The target was a bacterial tetratricopeptide repeat protein.

Target sequence: MALLLSSCALPKIVVMEDKLTAEQHNDLGFVYEQKGIFDFAEKEYLLAVNKRKDWHVPYFNLGNLAFKMGDYKKSENFFRAALNYDPNNSDVMNNLANALLMQQRHREARQMIEQALRIKNKEEYLDTLGTIQKSENSAPH

Starting nanobody, numbered sequentially along the chain: QVQLVESGGGLVQAGGSLRLSCAASGFTSRIVLMAWYRQAPGKEREWVAAIFVGDDTAKYADSVKGRFTISRDNAKNTVYLQMNSLKPEDTAVYYCYVLSDESYWGQGTQVTVSA

Folding the sequences together gives this model.
């Protein structure tokens, strides 16, 4: 008994190893988010990012989660990270525009939603543009 | 120099029709889409209808589907909004919008629908 234990450290790495994939962590993040357990949602999305750093989806989800929590600067940072790995994703651009709008950065928000509209004809983007235009308090001359 | 000139607004009774026009001139860049927005007093500016120039796909807000039709005349670079079965809640300033190299907005034309 003692001879076997003297050569055998506890296999702490195997017991503590995270066996879930990036995709499984992201799916868990979404489940927690839908349940309103935002701290656990964020943790799972960050684990997804750590497993697969060049995948835009968990960055996008983190951006949306931060937006729901009212942290618009954090939201913006995550959406920009998502665009770094998926530069033509017009849905990310739309949500980034909303995060910029909530920070009262109207010109930047308008430029971002215009870029989304150049990529895809989506009704949601037209709504976002209208909201930004109202906030600018500008009437066209 | 870019100009958007709206016309066709006015006073009409409920159930009536109006046709709005927006003549676009001075564009040197490709036009991506043309649209109509509206803003009622005390409300947010909202899109009403859009037409994407590349494929002429038209989109409508739910509140106007089946009553309004967006169209354009490519030769005149003009966008139209045919408004049928008008309701008092359609009362607003209607704005022409064009996306090209930048966003361009018309000055707006008043539509008033009385009971």
């Amino acid at each position: 008994m003692a001879l076997l234990l003297s050569s055998c450290a506890l296999p702490k790495i195997v017991v503590m190893e995270d066996k879930l994939t990036a995709e499984q962590h992201n799916d868990l993040g979404f489940v927690y988010e839908q349940k309103g357990i935002f701290d656990f949602a964020e943790k799972e999305y960050l684990l997804a990012v750590n497993k697969r750093k060049d995948w835009h989806v968990p960055y996008f989800n983190l951006g949306n989660l931060a937006f729901k929590m009212g942290d618009y600067k954090k939201s913006e940072n995550f959406f920009r990270a998502a665009l770094n790995y998926d530069p033509n994703n017009s849905d990310v651009m739309n949500n980034l525009a909303n995060a910029l709008l909530m920070q009262q950065r109207h010109r930047e928000a308008r430029q971002m939603i215009e870029q989304a509209l150049r990529i895809k004809n989506k009704e949601e983007y037209l709504d976002t543009l209208g909201t930004i235009q109202k906030s600018e308090n500008s009437a066209p001359h | 120099q870019v100009q958007l000139v709206e016309s066709g607004g006015g006073l009409v009774q409920a159930g009536g029709s109006l046709r709005l026009s927006c003549a676009a001139s001075g564009f040197t860049s490709r036009i991506v889409l043309m649209a109509w927005y509206r803003q009622a007093p005390g409300k947010e500016r909202e899109w009403v209808a859009a037409i994407f120039v590349g494929d002429d796909t038209a989109k409508y807000a739910d509140s106007v589907k089946g009553r309004f039709t967006i169209s354009r005349d490519n030769a005149k670079n003009t966008v139209y909004l045919q408004m049928n079965s008008l309701k008092p809640e359609d009362t607003a300033v209607y704005y022409c919008y064009v996306l090209s190299d930048e966003s361009y907005w018309g000055q707006g034309t008043q539509v008033t629908v009385s009971a």

All structures and binding outcomes described here were computational predictions, and none was measured.

## Mutant 1: L33Y and D101H

The L33Y and D101H mutant was predicted to bind more weakly than the starting nanobody, which remained the baseline. In CDR1, L33 had rested against target L117, while in CDR3 the backbone of D101 had hydrogen-bonded to target R118. The mutant could not be placed reliably, so its contacts were unknown. Tyrosine may have crowded the hydrophobic contact between the leucines, but either replacement could have been responsible.

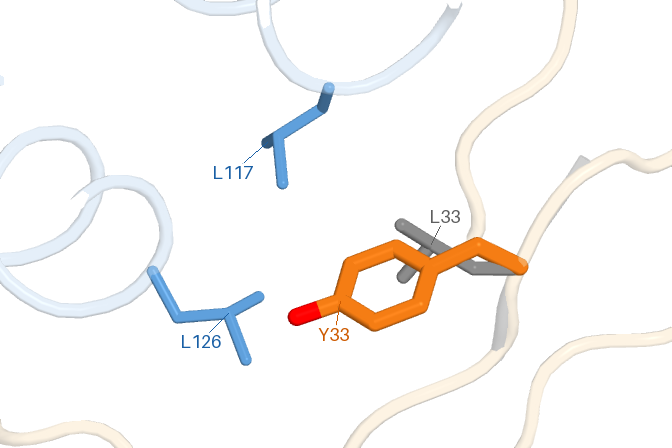
L33Y laid onto the baseline pose near target L117 and L126, with the old side chain gray, the new one orange and target residues blue. Each close-up shows one of several predicted models, with close polar atoms joined by dashes; some don't hold up in repeat predictions, and the text doesn't count them.

## Mutant 2: D101Q

The bottom line on D101Q was poorer predicted binding, and it was dropped. Glutamine retains the backbone atoms through which D101 had bonded to target R118, yet no dependable binding arrangement emerged. The aspartate side chain perhaps helped by shaping the loop or by offering negative charge near the arginine.

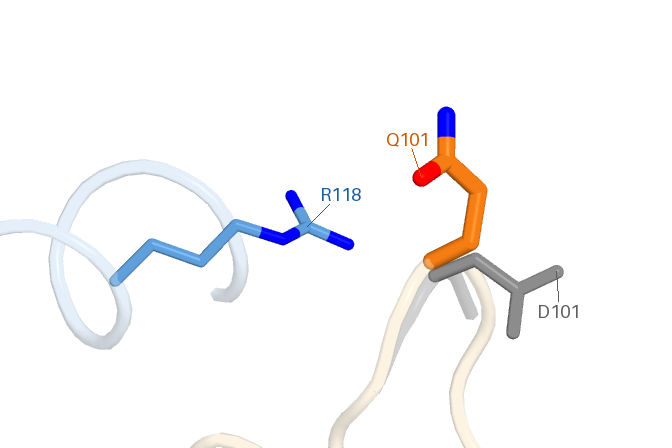
D101Q beside target R118.

## Mutant 3: F52L and L99I

For F52L with L99I, the call was that predicted binding fell sharply. F52 in CDR2 had touched target N121, and L99 in CDR3 had nestled against target E114, L117 and R118. The mutant's position was uncertain. Both replacements preserved hydrophobicity, which suggested that shape mattered: leucine lacks the flat ring of phenylalanine, and isoleucine branches closer to the backbone than leucine does. Neither was kept.

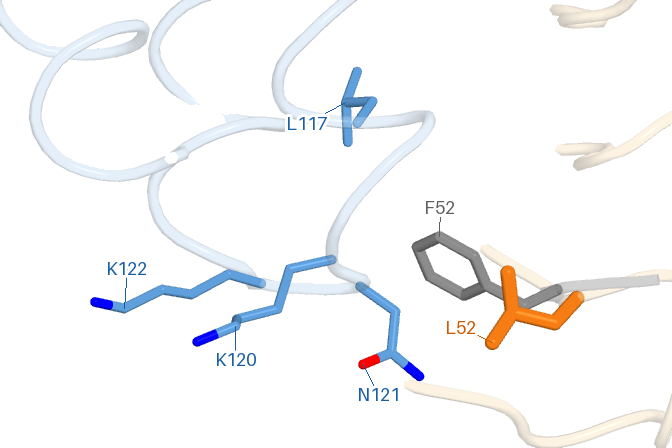
F52L laid onto the baseline pose, with target L117, K120, N121 and K122.

## Mutant 4: E102Y and S103T

E102Y with S103T led to a large loss of predicted affinity and was discarded. In CDR3, E102 had only grazed target E114 and R118, whereas S103 had hydrogen-bonded to E114 through both backbone and side chain. No trustworthy model showed the new contacts. Threonine's extra methyl group may have crowded this close approach, although the bulky tyrosine could also have been the cause.

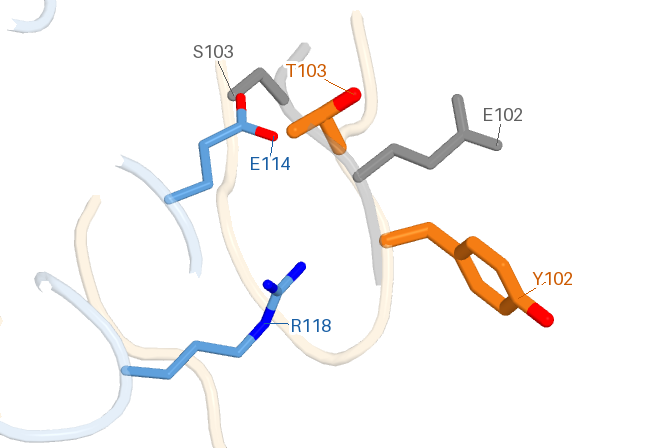
S103T and E102Y near target E114 and R118.

## Mutant 5: L33M and L99T

The mutant carrying L33M and L99T had far weaker predicted binding than the baseline, which stayed in place. Both binder leucines had leaned on target L117, with L99 also reaching target E114 and R118. The mutant found no well-defined fit. A flexible methionine and a shorter, polar threonine plausibly covered this patch less well, though their effects could not be separated.

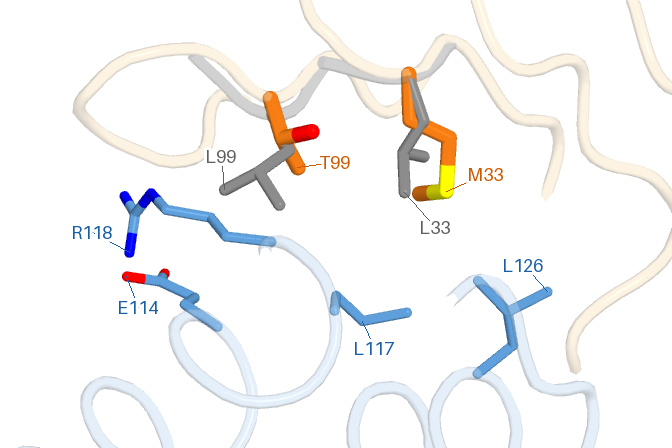
L99T and L33M laid onto the baseline pose, with target E114, L117, R118 and L126.

## Mutant 6: F52E and L99F

The verdict on F52E with L99F was much poorer predicted binding, so both were left behind. One replacement put a charge where a ring had met target N121, and the other put a ring where leucine had fitted against target E114, L117 and R118. Lost packing and crowding were both possible, but the modelled complex was too uncertain to distinguish them.

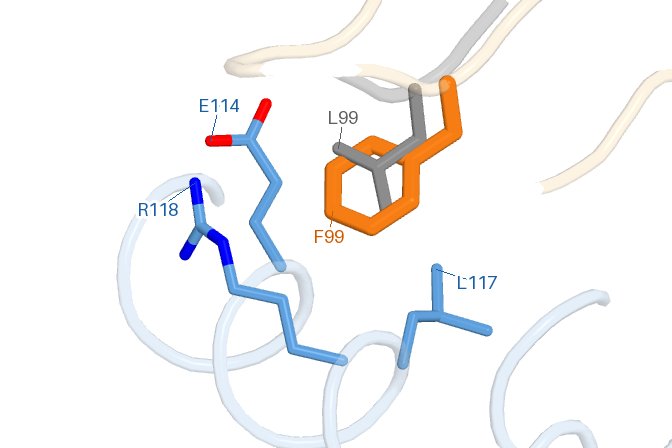
L99F beside target E114, L117 and R118.

## Mutant 7: K59E and D101Y

With K59E and D101Y, predicted binding was steeply down, and the baseline held. K59 in CDR2 had lain against target N121 and E123, and the D101 backbone had bonded to target R118. The new contacts could not be established. Reversing the lysine's charge may have repelled target E123, while losing D101 had already proved unfavorable in the glutamine mutant.

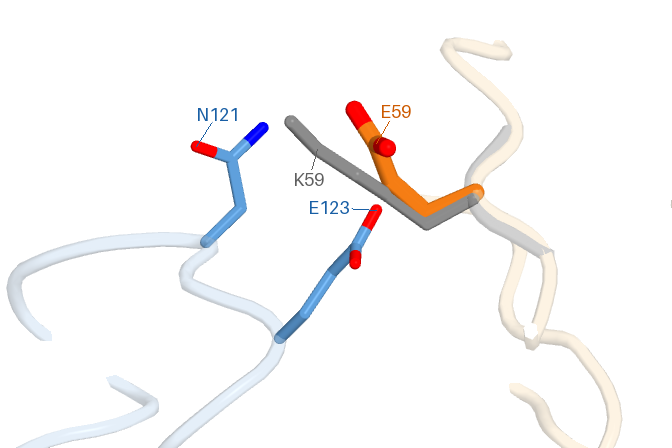
K59E laid onto the baseline pose, with target N121 and E123.

## Mutant 8: Y97S

Y97S gave a large predicted affinity loss and was not retained. In CDR3, Y97 had pressed against target L129, and with serine the nanobody had no reliable placement. Because this replacement came alone, the loss could be assigned to it. Serine keeps a hydroxyl group but lacks the ring, suggesting that tyrosine's reach and packing surface mattered.

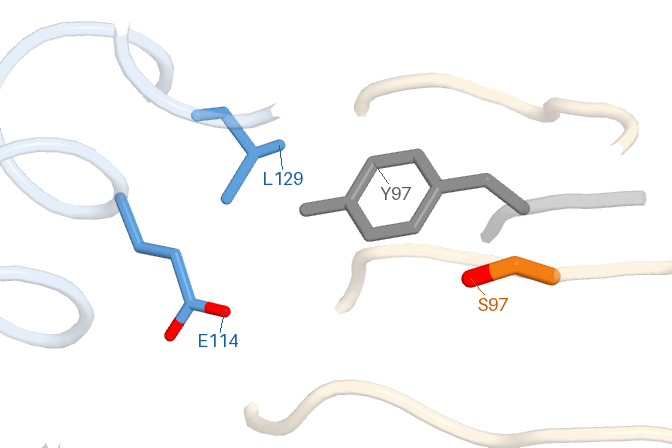
Y97S near target E114 and L129.

## Mutant 9: K59T

Binding of the K59T mutant was predicted to be weaker than that of the baseline, still the starting nanobody. Lysine had stretched along target N121 and E123, whereas threonine's contacts were left unresolved. Together with the earlier glutamate mutant, this suggested that a long, positively charged side chain suited the neighborhood of the acidic target E123.

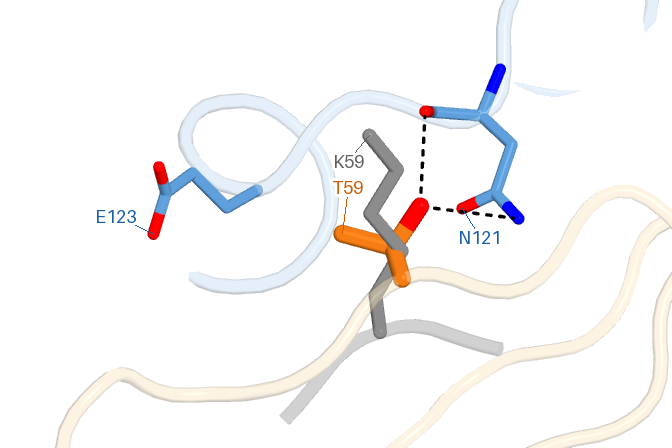
K59T beside target N121 and E123.

## Mutant 10: V32D and F52W

The bottom line on V32D with F52W was improved predicted binding, and this mutant became the baseline. V32 in CDR1 had simply touched target R118, and aspartate kept that contact while adding a salt bridge. W52 preserved the contact with target N121, reached target L126 and hydrogen-bonded to the backbone of target L117. Unlike the leucine and glutamate tried there, tryptophan offers a broad aromatic face and a ring NH donor. Both replacements made chemical sense, but neither was tested alone.

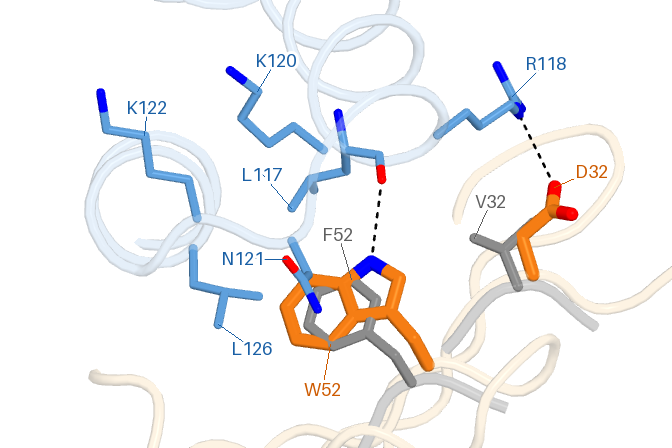
F52W and V32D with target L117, R118, N121 and L126 among the surrounding residues.

## Mutant 11: L33I and A50M

The call for L33I with A50M was a sharp fall in predicted binding from the new baseline, and both were rejected. L33 had contacted target L117, and the small A50 in CDR2 had sat against target L126. The mutant could not be positioned with confidence. Methionine may have overfilled a space bordered by binder W47 and W52, or isoleucine's branching may have spoiled the fit against target L117.

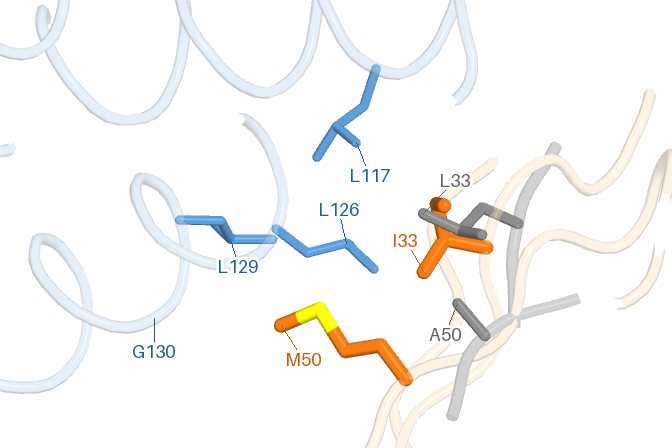
L33I and A50M near target L117, L126, L129 and G130.

## Mutant 12: E102D and S103G

E102D with S103G brought a predicted affinity gain, and both joined the baseline. Where E102 had only brushed the target, D102 formed a salt bridge with target R110, despite lying near the like charge of target E114. G103 gave up serine's hydrogen bonds and scarcely met the target, but binder Y97 now lay against target E114 and hydrogen-bonded to it. The smaller residues may have let CDR3 settle differently, with the new contacts outweighing the lost ones. The gain could be credited only to the pair.

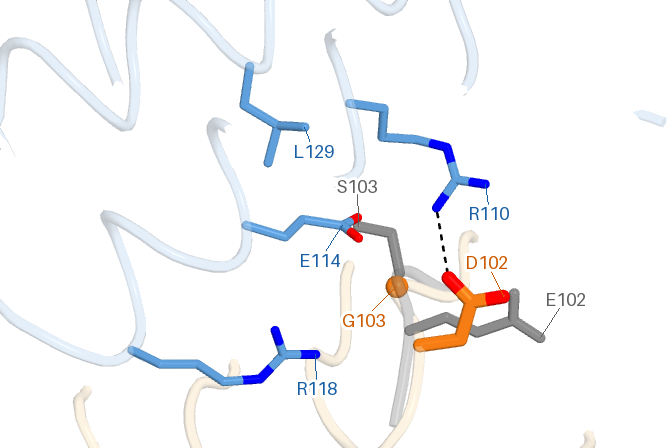
S103G and E102D with target R110, E114, R118 and L129.

## Mutant 13: G103Q

The G103Q mutant was predicted to bind far more weakly than the baseline, so glycine stayed. G103 had made only glancing contact with target R110 and E114, and glutamine yielded no credible arrangement. A residue can matter while touching little: this position probably needed to be small or flexible, a reading consistent with the earlier threonine mutant.

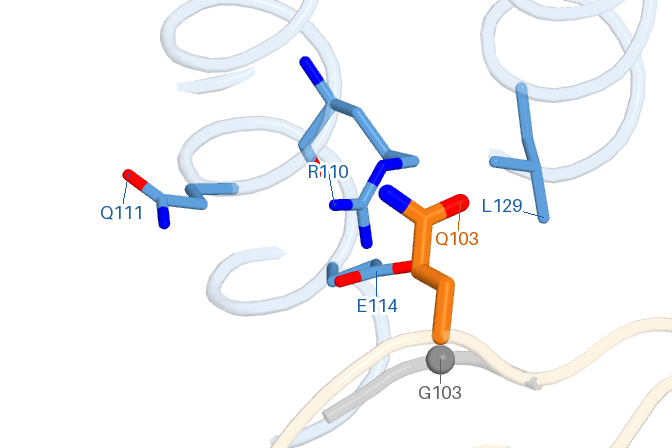
G103Q laid onto the baseline pose, with target R110, Q111, E114 and L129.

## Mutant 14: D56G

The verdict on D56G was essentially unchanged predicted binding. Neither aspartate nor glycine at this CDR2 position made a lasting contact with the target, which fitted the neutral result. The baseline retained D56.

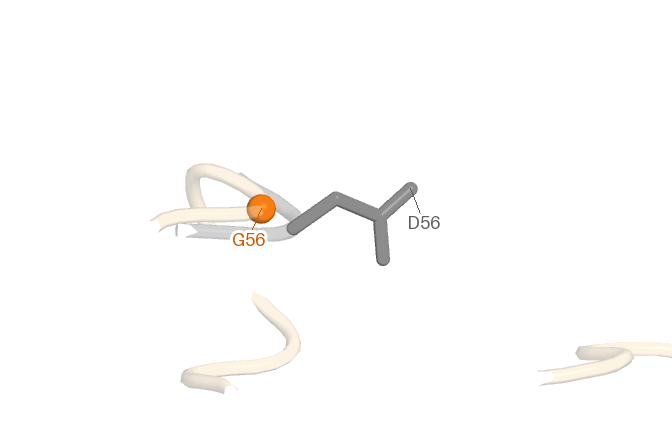
D56G, with no target residue close enough to be drawn.

## Mutant 15: A58K

For A58K, predicted binding was up, and the replacement was carried forward. Neither alanine nor lysine at this CDR2 position consistently touched the target. Elsewhere, binder T57 gained packing and a hydrogen bond with target N121, and binder framework residue E44 gained a hydrogen bond to target T131. An indirect adjustment was plausible, but the contacts did not explain how lysine caused it.

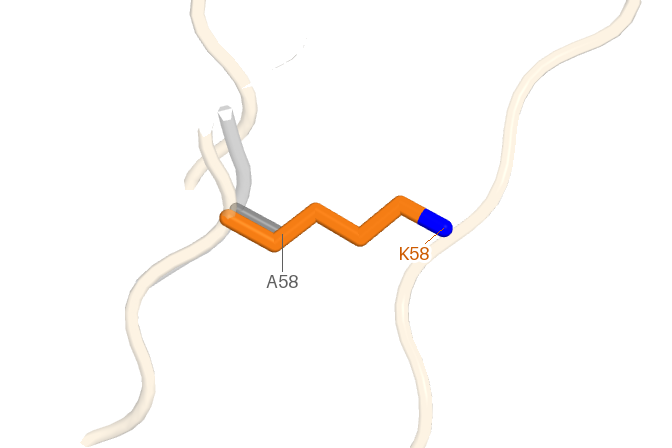
A58K, with no target residue near enough to appear.

## Mutant 16: Y97R and D101E

Y97R with D101E produced a large loss of predicted affinity, leaving the baseline unchanged. Y97 had spanned target E114 and L129, hydrogen-bonding to the former, and the D101 backbone had held target R118. Although arginine could in principle pair with target E114, no convincing complex emerged. Losing the aromatic ring, lengthening the acidic side chain or both may have disturbed CDR3.

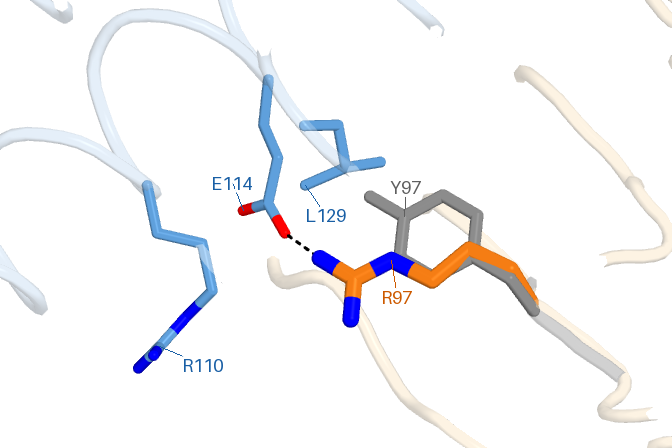
Y97R near target R110, E114 and L129.

## What the predictions favored

The best design was mutant 15, which carried V32D, F52W, A58K, E102D and S103G. It was predicted to bind far better than the starting nanobody, with a confidently modelled interface.

Final sequence: QVQLVESGGGLVQAGGSLRLSCAASGFTSRIDLMAWYRQAPGKEREWVAAIWVGDDTKKYADSVKGRFTISRDNAKNTVYLQMNSLKPEDTAVYYCYVLSDDGYWGQGTQVTVSA

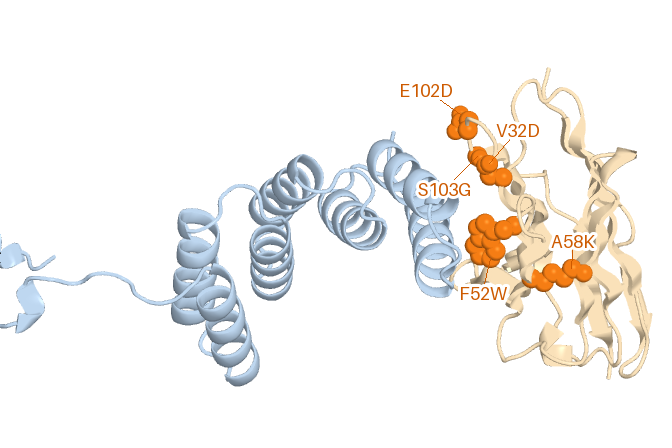
The whole final complex, with the target pale blue, the binder pale orange and side chains that differ from the start as orange spheres.

The predictions favored closely fitted hydrophobic and aromatic side chains over target L117, L126 and L129: leucines at binder positions 33 and 99, alanine at 50, tryptophan at 52 and tyrosine at 97. Binder framework residues Y37, E44, R45, W47 and W105 extended the interface along the target helix from E123 to K134, but were never varied.

Around that core, the models favored complementary charges, with binder D32 at target R118, D102 at target R110 and K59 beside target E123. The backbone of binder S100 and D101 also held target R118, while binder W52, D55 and T57 hydrogen-bonded to target N121. Aspartate was preferred at binder position 101, glycine at 103 and, for unclear reasons, lysine at 58.

The clearest things to avoid, each tested alone, were shrinking binder Y97 to serine, exchanging K59 for threonine and placing glutamine at 101 or 103. Every mutant that altered binder L33, A50 or L99 also had poorer predicted binding, although each carried a second replacement. Even with that caveat, the predictions favored preserving the shapes of those hydrophobic residues and adding well-matched polar contacts around them.